The target was DNA-directed RNA polymerase subunit omega.

Target sequence (residues cited without a prefix): MARITVEDCLKQIPNRFELALAATYRARQLVQGHTPKVDAKDKPTVTALREIAAGQVGIEMLKKVPS

Starting antibody Fv (heavy chain H: and light chain L:, each numbered sequentially): VH: QVQLPESGPRLVKPSETLSLTCSVSGESISSGNYEWTWIRQHPGKGLEWIGNINSSGYILYSPSLKTRLTISIDTSKNQFYLRLNSATAADTAVYYCARFEIIINIDSLGYGGLDVWGQGTTVTVSS VL: DIVMTQSPLSLPVTPGEPASISCRSSQSLLDFFGHSDLDWYLQKPGQSPQLLIYLASKRASGVPDRFSGSGSGTYFTLKISRVEAEDVGVYYCMQLFHSPDTFGQGTKVEIK

Structure prediction before any mutation:
Amino acid sequence: MARITVEDCLKQIPNRFELALAATYRARQLVQGHTPKVDAKDKPTVTALREIAAGQVGIEMLKKVPS
Amino acid sequence: QVQLPESGPRLVKPSETLSLTCSVSGESISSGNYEWTWIRQHPGKGLEWIGNINSSGYILYSPSLKTRLTISIDTSKNQFYLRLNSATAADTAVYYCARFEIIINIDSLGYGGLDVWGQGTTVTVSS
Amino acid sequence: DIVMTQSPLSLPVTPGEPASISCRSSQSLLDFFGHSDLDWYLQKPGQSPQLLIYLASKRASGVPDRFSGSGSGTYFTLKISRVEAEDVGVYYCMQLFHSPDTFGQGTKVEIK
């Protein structure tokens, strides 16, 4: 699996601040046992960014309060 | 204060399963955001990461061992485990358990270091 | 896999003098949040490894301030401002950016 760039993630969430929040919320979900949405599982931070870059997770993370 | 003693058989026959337990004391294995980690060190050599698991079951395995490797956790016993099937002499090593924190802030994550290690247990694979 | 390369592999030192160990990674360890995911460990003779530095530059709890880490991206340095006899052992860098986690080959520090 190719490395994920910030540019790839910004294509999905064009605001860097919103991207940081979304990636953080999703990584927390992964730490809490939610199923990854990509095949190439890695550290929770990397996996969350891969999900965003692949369009599997998006801005909706900010519109629903994560737990 | 937190301690991570490793336990299990010190001698394993070739083709059998290497099986180790890490008992966490001084704190709950499910408190905080920790990754519970297995590391090994072959005789006279450096350190090799085996894999890690958290209390919710998020598991990562070393790709070189993945086909033979199972890491599991039992939060009610405050323990996590290593099983390595089809042992060979190449698996002879000192096995450590350790932990690291995932530091979660509102807009960032960071990885703390392996701040607590067990004392290590030597496993020899020999007929 | 990210390859971690330490230099030197053997470092004879005189107590009271500074020492420096470098670590290079085969790819950048700089994550999205601006952290360099690089640790330093010391394994004293007969002991388990102990954490010295995490996130390239942060000292772990209880680690003396004579130890400092620096660097970003692909090149990192551990410095000991004044070596003490208790500082002998093997020093390892480790990356936690991508699985599998990987260690440098170690730097043996000993009193000459």

All structures and binding outcomes here came from evaluating computer-modelled interfaces, not from measurement.

## Design 1

H:L109F+L:H98D was predicted to bind worse than the starting antibody. H:L109, in CDR-H3, had packed against A27 and T45, while L:H98, in CDR-L3, had hydrogen-bonded to R3 and D42 and rested on V46. The variant could not be docked reliably, though an aspartate near the acidic D42 was a plausible liability.

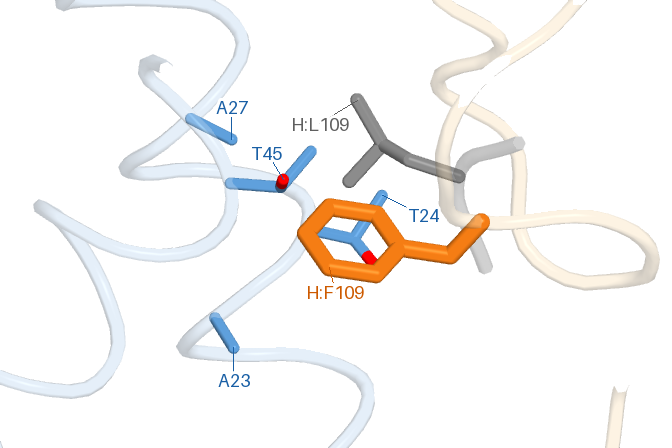
H:L109F near target A23, T24, A27 and T45, with the old side chain gray, the new one orange and target residues blue. Each close-up shows one of several predicted models, with close polar atoms joined by dashes; the description keeps to bonds found in a majority of the models.

## Design 2

H:L60W+L:F33Y was computed to be unfavorable. H:L60, in CDR-H2, had lain against the target's K41–K43 loop, and L:F33, in CDR-L1, against A20 and T45. Tryptophan may have been too bulky, but the modelled complex was too uncertain to show it. The starting antibody remained the current lead.

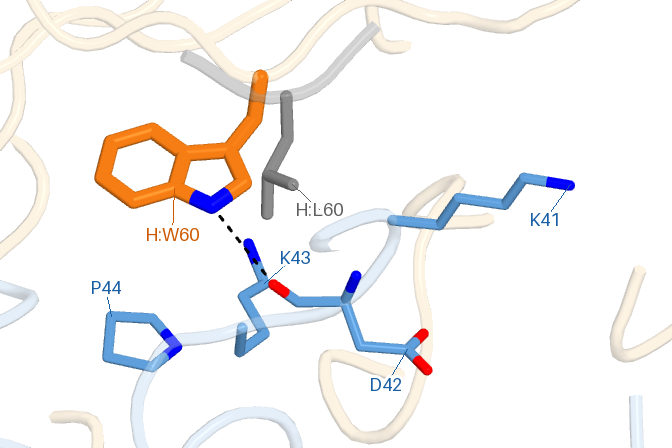
H:L60W beside target K41, D42, K43 and P44.

## Design 3

L:F97L+L:H98N was predicted to bind better and became the current lead. L:97 only grazed the target with either side chain. L:N98 kept the hydrogen bond to D42 but lacked the histidine's contacts with R3 and V46. A small neutral amide suits an aspartate partner, although these contacts did not explain the gain.

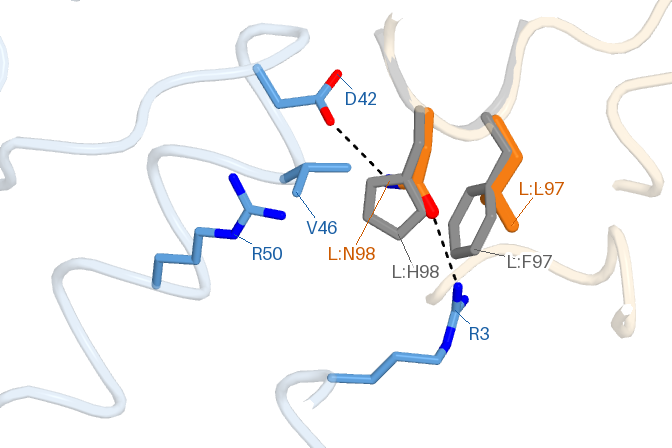
L:H98N+L:F97L with target R3, D42, V46 and R50.

## Design 4

H:D107Y+H:L109F was computed to be favorable, and both substitutions were carried forward. H:107 exchanged a backbone hydrogen bond to T24 for ring packing on L21. H:F109 reached A27 as well as T45, where leucine in the lead had reached only T45, and H:S56 gained a hydrogen bond to the V31 backbone. Covering more nonpolar helix surface probably helped, though neither ring could be credited alone.

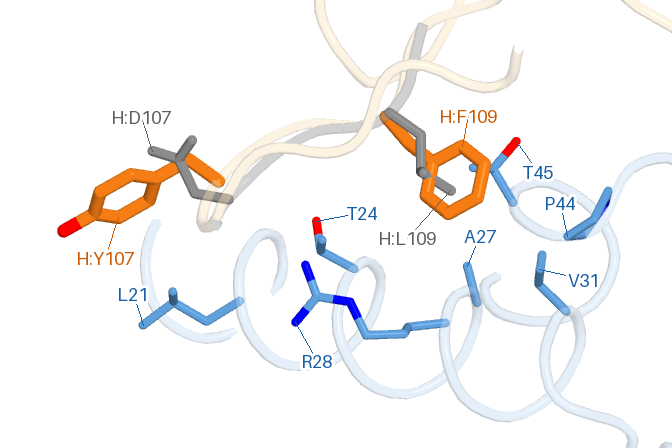
H:D107Y+H:L109F with target L21, T24, A27, V31 and T45.

## Design 5

H:Y58R+L:L97F was predicted to bind far worse than the current lead, and yielded no dependable pose. H:Y58, in CDR-H2, had packed against L30, K41 and P44 while hydrogen-bonding to T47 and the D42 backbone. Losing that combination of ring and hydroxyl seemed a likelier cause than restoring phenylalanine at the peripheral L:97.

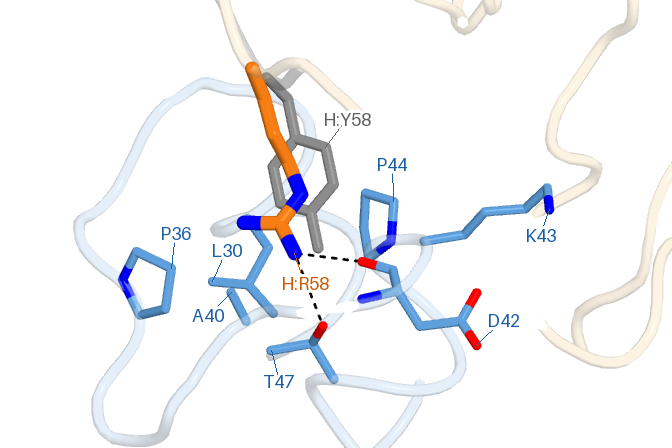
H:Y58R among target L30, P36, D42, P44 and T47.

## Design 6

The computed effect of H:N54E+H:Y107F was strongly unfavorable. H:N54 had hydrogen-bonded to the V31 backbone, and H:Y107 had packed on L21. No trustworthy complex emerged. Phenylalanine preserved the ring, so suspicion fell on glutamate, which is longer than asparagine, charged and unable to donate a side-chain hydrogen bond.

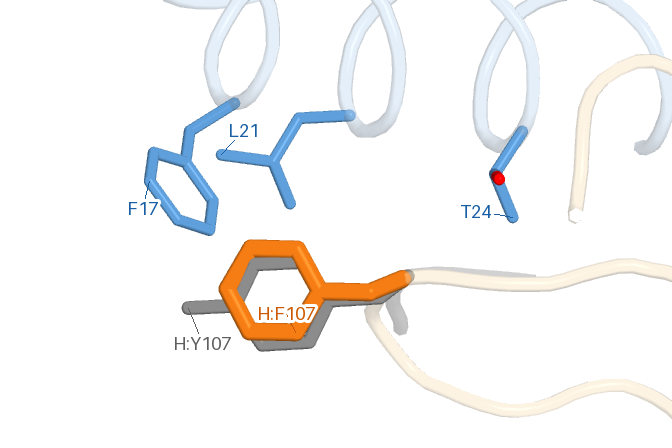
H:Y107F near target F17, L21 and T24.

## Design 7

L:F33L+L:N98D was predicted to bind worse. L:L33 lost the ring's contact with T45, and L:D98 put a negative charge beside D42 in place of hydrogen bonds to R3 and D42, suggesting repulsion. H:I104 picked up contacts with T24, A27 and R28, but H:Y107 left L21 and L:F32 stopped packing on R16.

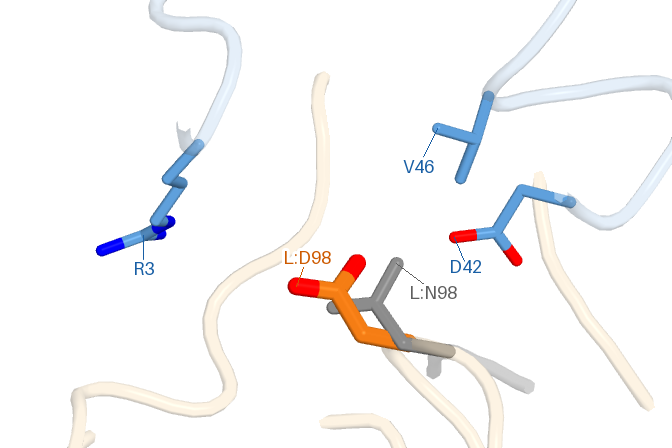
L:N98D with target R3, D42 and V46.

## Design 8

H:F100H+L:F33Y was computed to be favorable and took over as the current lead. L:Y33 still packed on T45 and added a hydrogen bond to T24, as its hydroxyl allows. H:100 went from brushing K43 to having no persistent contact. Elsewhere, H:F109 gained V31 and P44, while H:Y111 lost a hydrogen bond to T45. L:F33Y had also been in design 2, so its partner substitution or the background evidently mattered.

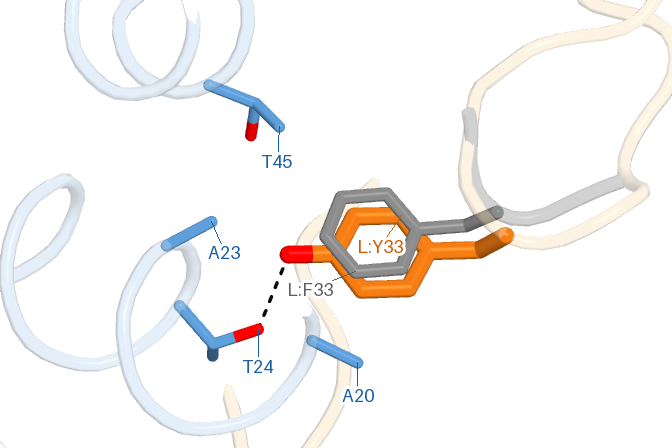
L:F33Y with target A20, A23, T24 and T45.

## Design 9

Predicted binding was much worse with H:I59P+L:L97M. H:I59 had hydrogen-bonded to K41 through its backbone, and proline, which lacks an amide hydrogen and constrains the chain, lost that contact. Nearby, H:Y58 came off L30 and H:S56 shifted its hydrogen bond from V31 to Q32. L:M97 stayed as marginal as leucine, pointing to a disturbed CDR-H2 as the likely cause.

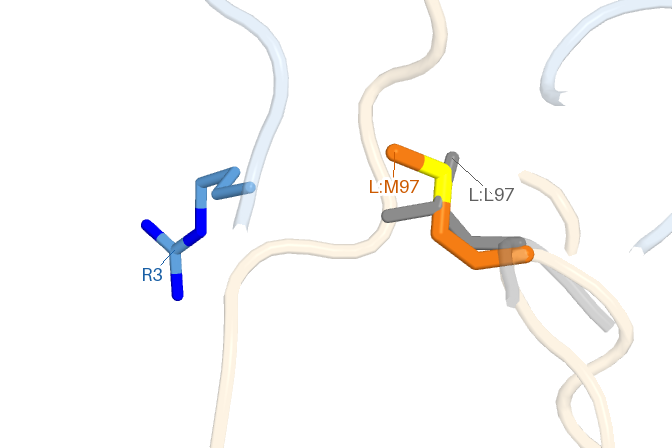
L:L97M with target R3.

## Design 10

H:I104L+L:S28G was computed to be roughly neutral and was not adopted. Leucine packed against R28 as isoleucine had, consistent with either aliphatic shape serving there. L:28 made no sustained contact before or after.

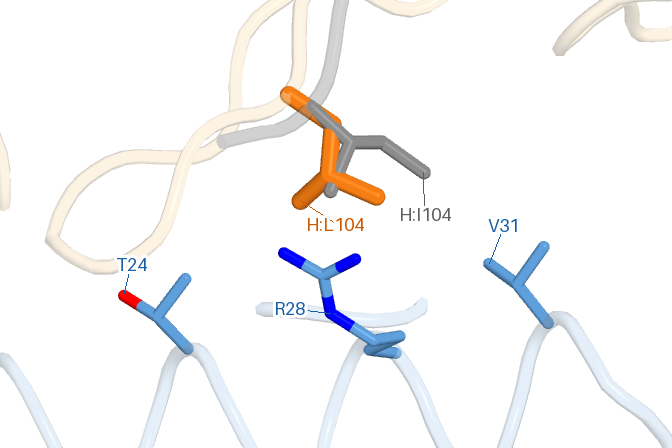
H:I104L near target T24, R28 and V31.

## Design 11

H:S56I+H:Y58H was predicted to bind far worse. H:I56 still packed on Q32 but lost serine's hydrogen bond to the V31 backbone. H:H58 only skimmed L30 and V31, and the H:I59 bond to K41 disappeared. The smaller ring apparently could not span the site that tyrosine had filled.

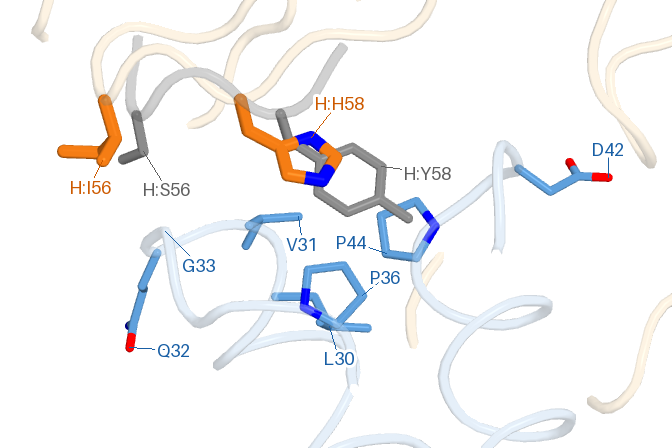
H:S56I+H:Y58H with target L30, V31, Q32, D42 and P44.

## Design 12

H:L60D+L:S99H was computed to be highly unfavorable, with no credible binding pose. Both positions had faced D42, H:L60 by packing along K41–K43 and L:S99 through a backbone hydrogen bond. Aspartate removed nonpolar surface and may have repelled D42 despite the flanking lysines, while histidine may have crowded the same loop.

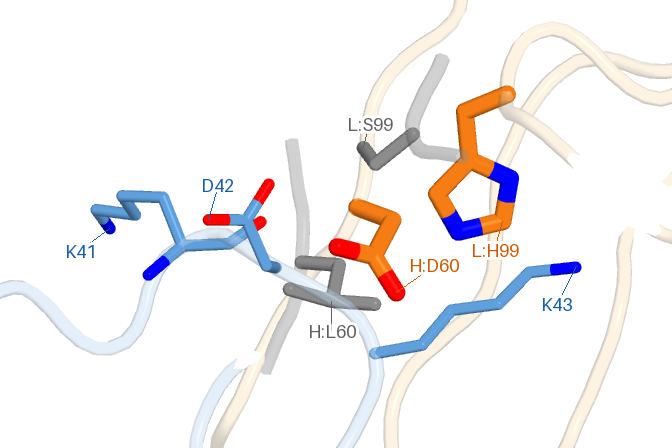
H:L60D+L:S99H around target K41, D42 and K43.

## Design 13

For H:N54Q+H:Y111K, the prediction was much worse binding. H:Q54 lay against V31 without hydrogen-bonding to its backbone, suggesting, as in design 6, that asparagine's shorter reach mattered. In CDR-H3, H:K111 hardly met K43, where tyrosine had packed, and replacing a ring with a like charge could also have contributed.

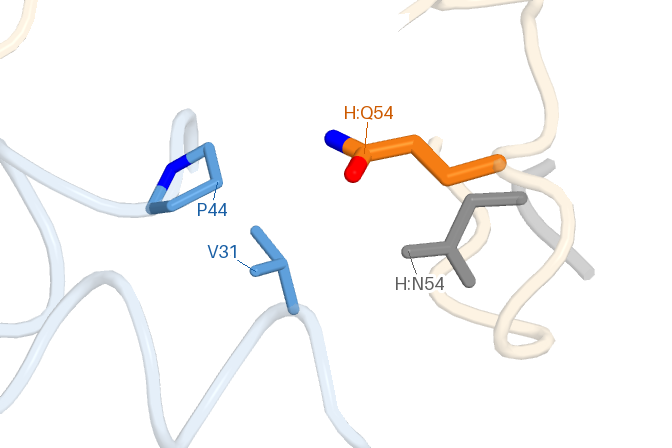
H:N54Q beside target V31 and P44.

## Design 14

L:Y33L+L:N98D was computed to be unfavorable, echoing design 7. Leucine gave up both the T24 hydrogen bond and the T45 packing, and aspartate again sat close to D42. H:I104 made new helix contacts, but H:F109 lost V31 and P44, and L:F32 lost its backbone bond to R16. Because the same pair recurred, the individual costs stayed unresolved.

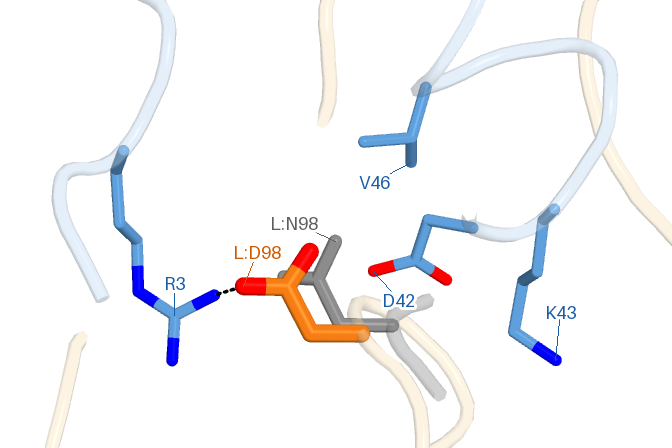
L:N98D near target R3, D42, K43 and V46.

## Design 15

H:Y58Q+H:I106V was predicted to bind worse. Glutamine lay against G33 and reproduced none of tyrosine's contacts, so hydrogen-bonding capacity alone seemed insufficient there. H:106 stayed at the fringe of L21, T24 and R28 with either side chain.

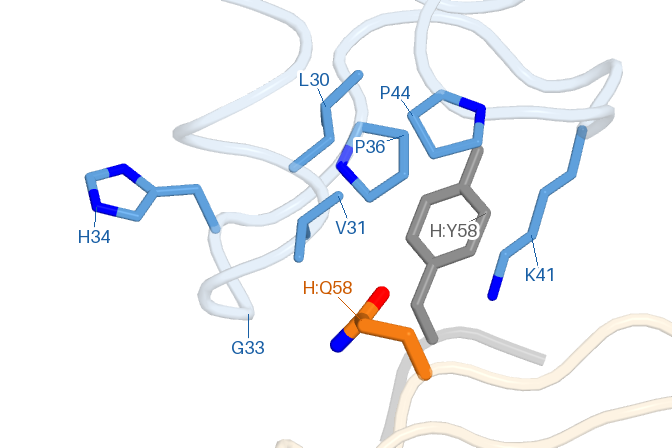
H:Y58Q with target L30, G33, K41 and P44.

## Design 16

H:Y58V+H:S108T also had an unfavorable computed effect. Valine made only glancing contact along L30–G33, probably being too short to reach the K41–P44 stretch, and H:S56 lost its bond to V31. H:108 remained in faint contact with T24.

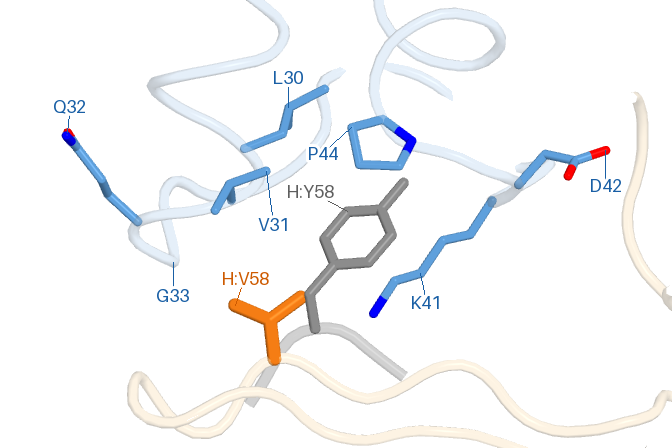
H:Y58V with target L30, V31, Q32, G33 and P44.

## Design 17

H:Y58I+L:Q27L was predicted to bind worse than the current lead. Isoleucine settled on G33, while L:L27, previously a glutamine with no stable contact, just brushed R3. The H:S56–V31 and H:I59–K41 hydrogen bonds were lost, as was L:Y33 packing on T45. Hydrophobicity alone did not appear to replace tyrosine either.

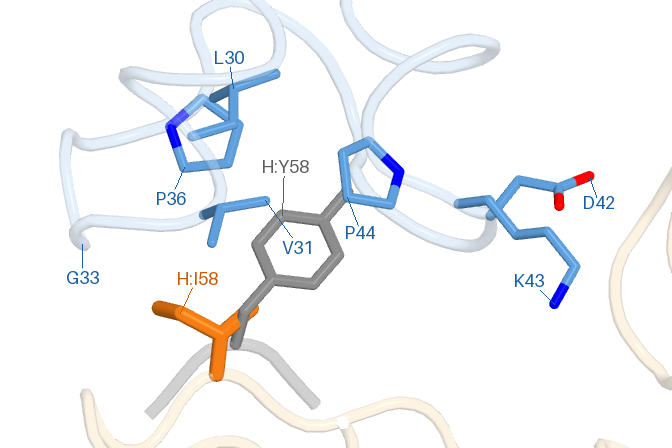
H:Y58I with target L30, G33, D42 and P44.

## Design 18

H:L60F+H:S108G was computed to be strongly unfavorable. Phenylalanine packed on K41–K43 as leucine had, and H:108 still scarcely reached T24. L:N98 lost its hydrogen bond to D42 while L:S99 gained one. These small shifts did not account for so large a drop, though ring bulk or a more flexible CDR-H3 might have.

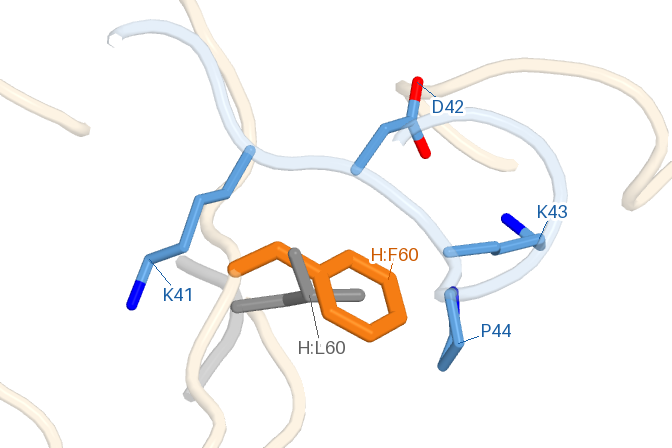
H:L60F against target K41, D42, K43 and P44.

## What the predictions favored

The best design overall was design 8, which carried H:F100H+H:D107Y+H:L109F+L:F33Y+L:F97L+L:H98N. It was predicted to bind far better than the starting antibody, with moderate confidence in its modelled interface.

Final sequence: VH: QVQLPESGPRLVKPSETLSLTCSVSGESISSGNYEWTWIRQHPGKGLEWIGNINSSGYILYSPSLKTRLTISIDTSKNQFYLRLNSATAADTAVYYCARHEIIINIYSFGYGGLDVWGQGTTVTVSS VL: DIVMTQSPLSLPVTPGEPASISCRSSQSLLDFYGHSDLDWYLQKPGQSPQLLIYLASKRASGVPDRFSGSGSGTYFTLKISRVEAEDVGVYYCMQLLNSPDTFGQGTKVEIK

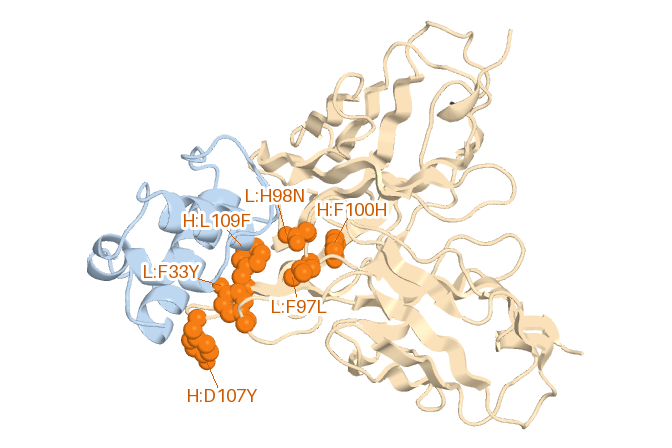
The final complex, with the target pale blue, the binder pale orange and side chains that differ from the start shown as orange spheres.

Substitutions always came in pairs, so the preferences at individual positions were inferences. The predictions favored leaving CDR-H2 intact: a short amide at H:N54 and a small hydroxyl at H:S56 for the V31 backbone, an unconstrained backbone at H:I59 for K41, and a medium aliphatic side chain at H:L60. H:Y58 had the most support, bridging L30, the K41–P44 stretch and T47, and every design that replaced it was predicted to bind worse.

Along the target's helices, the models favored aromatic rings: H:Y107 on L21, H:F109 on A27, V31 and P44, and L:Y33 on T45 with a hydrogen bond to T24. L:F32, never varied, covered V6, R16, L19, A20 and L49, while H:104 accepted isoleucine or leucine against R28.

Around D42 they favored neutral hydrogen-bonding partners, L:N98 and the L:S99 backbone, with K43 met by the H:Y111 ring and a salt bridge from L:D101. They argued against acids facing D42, lysine facing K43, proline at H:59, longer side chains at H:54, aromatic bulk at H:60, and giving up the ring at L:33 or the tyrosine at H:58.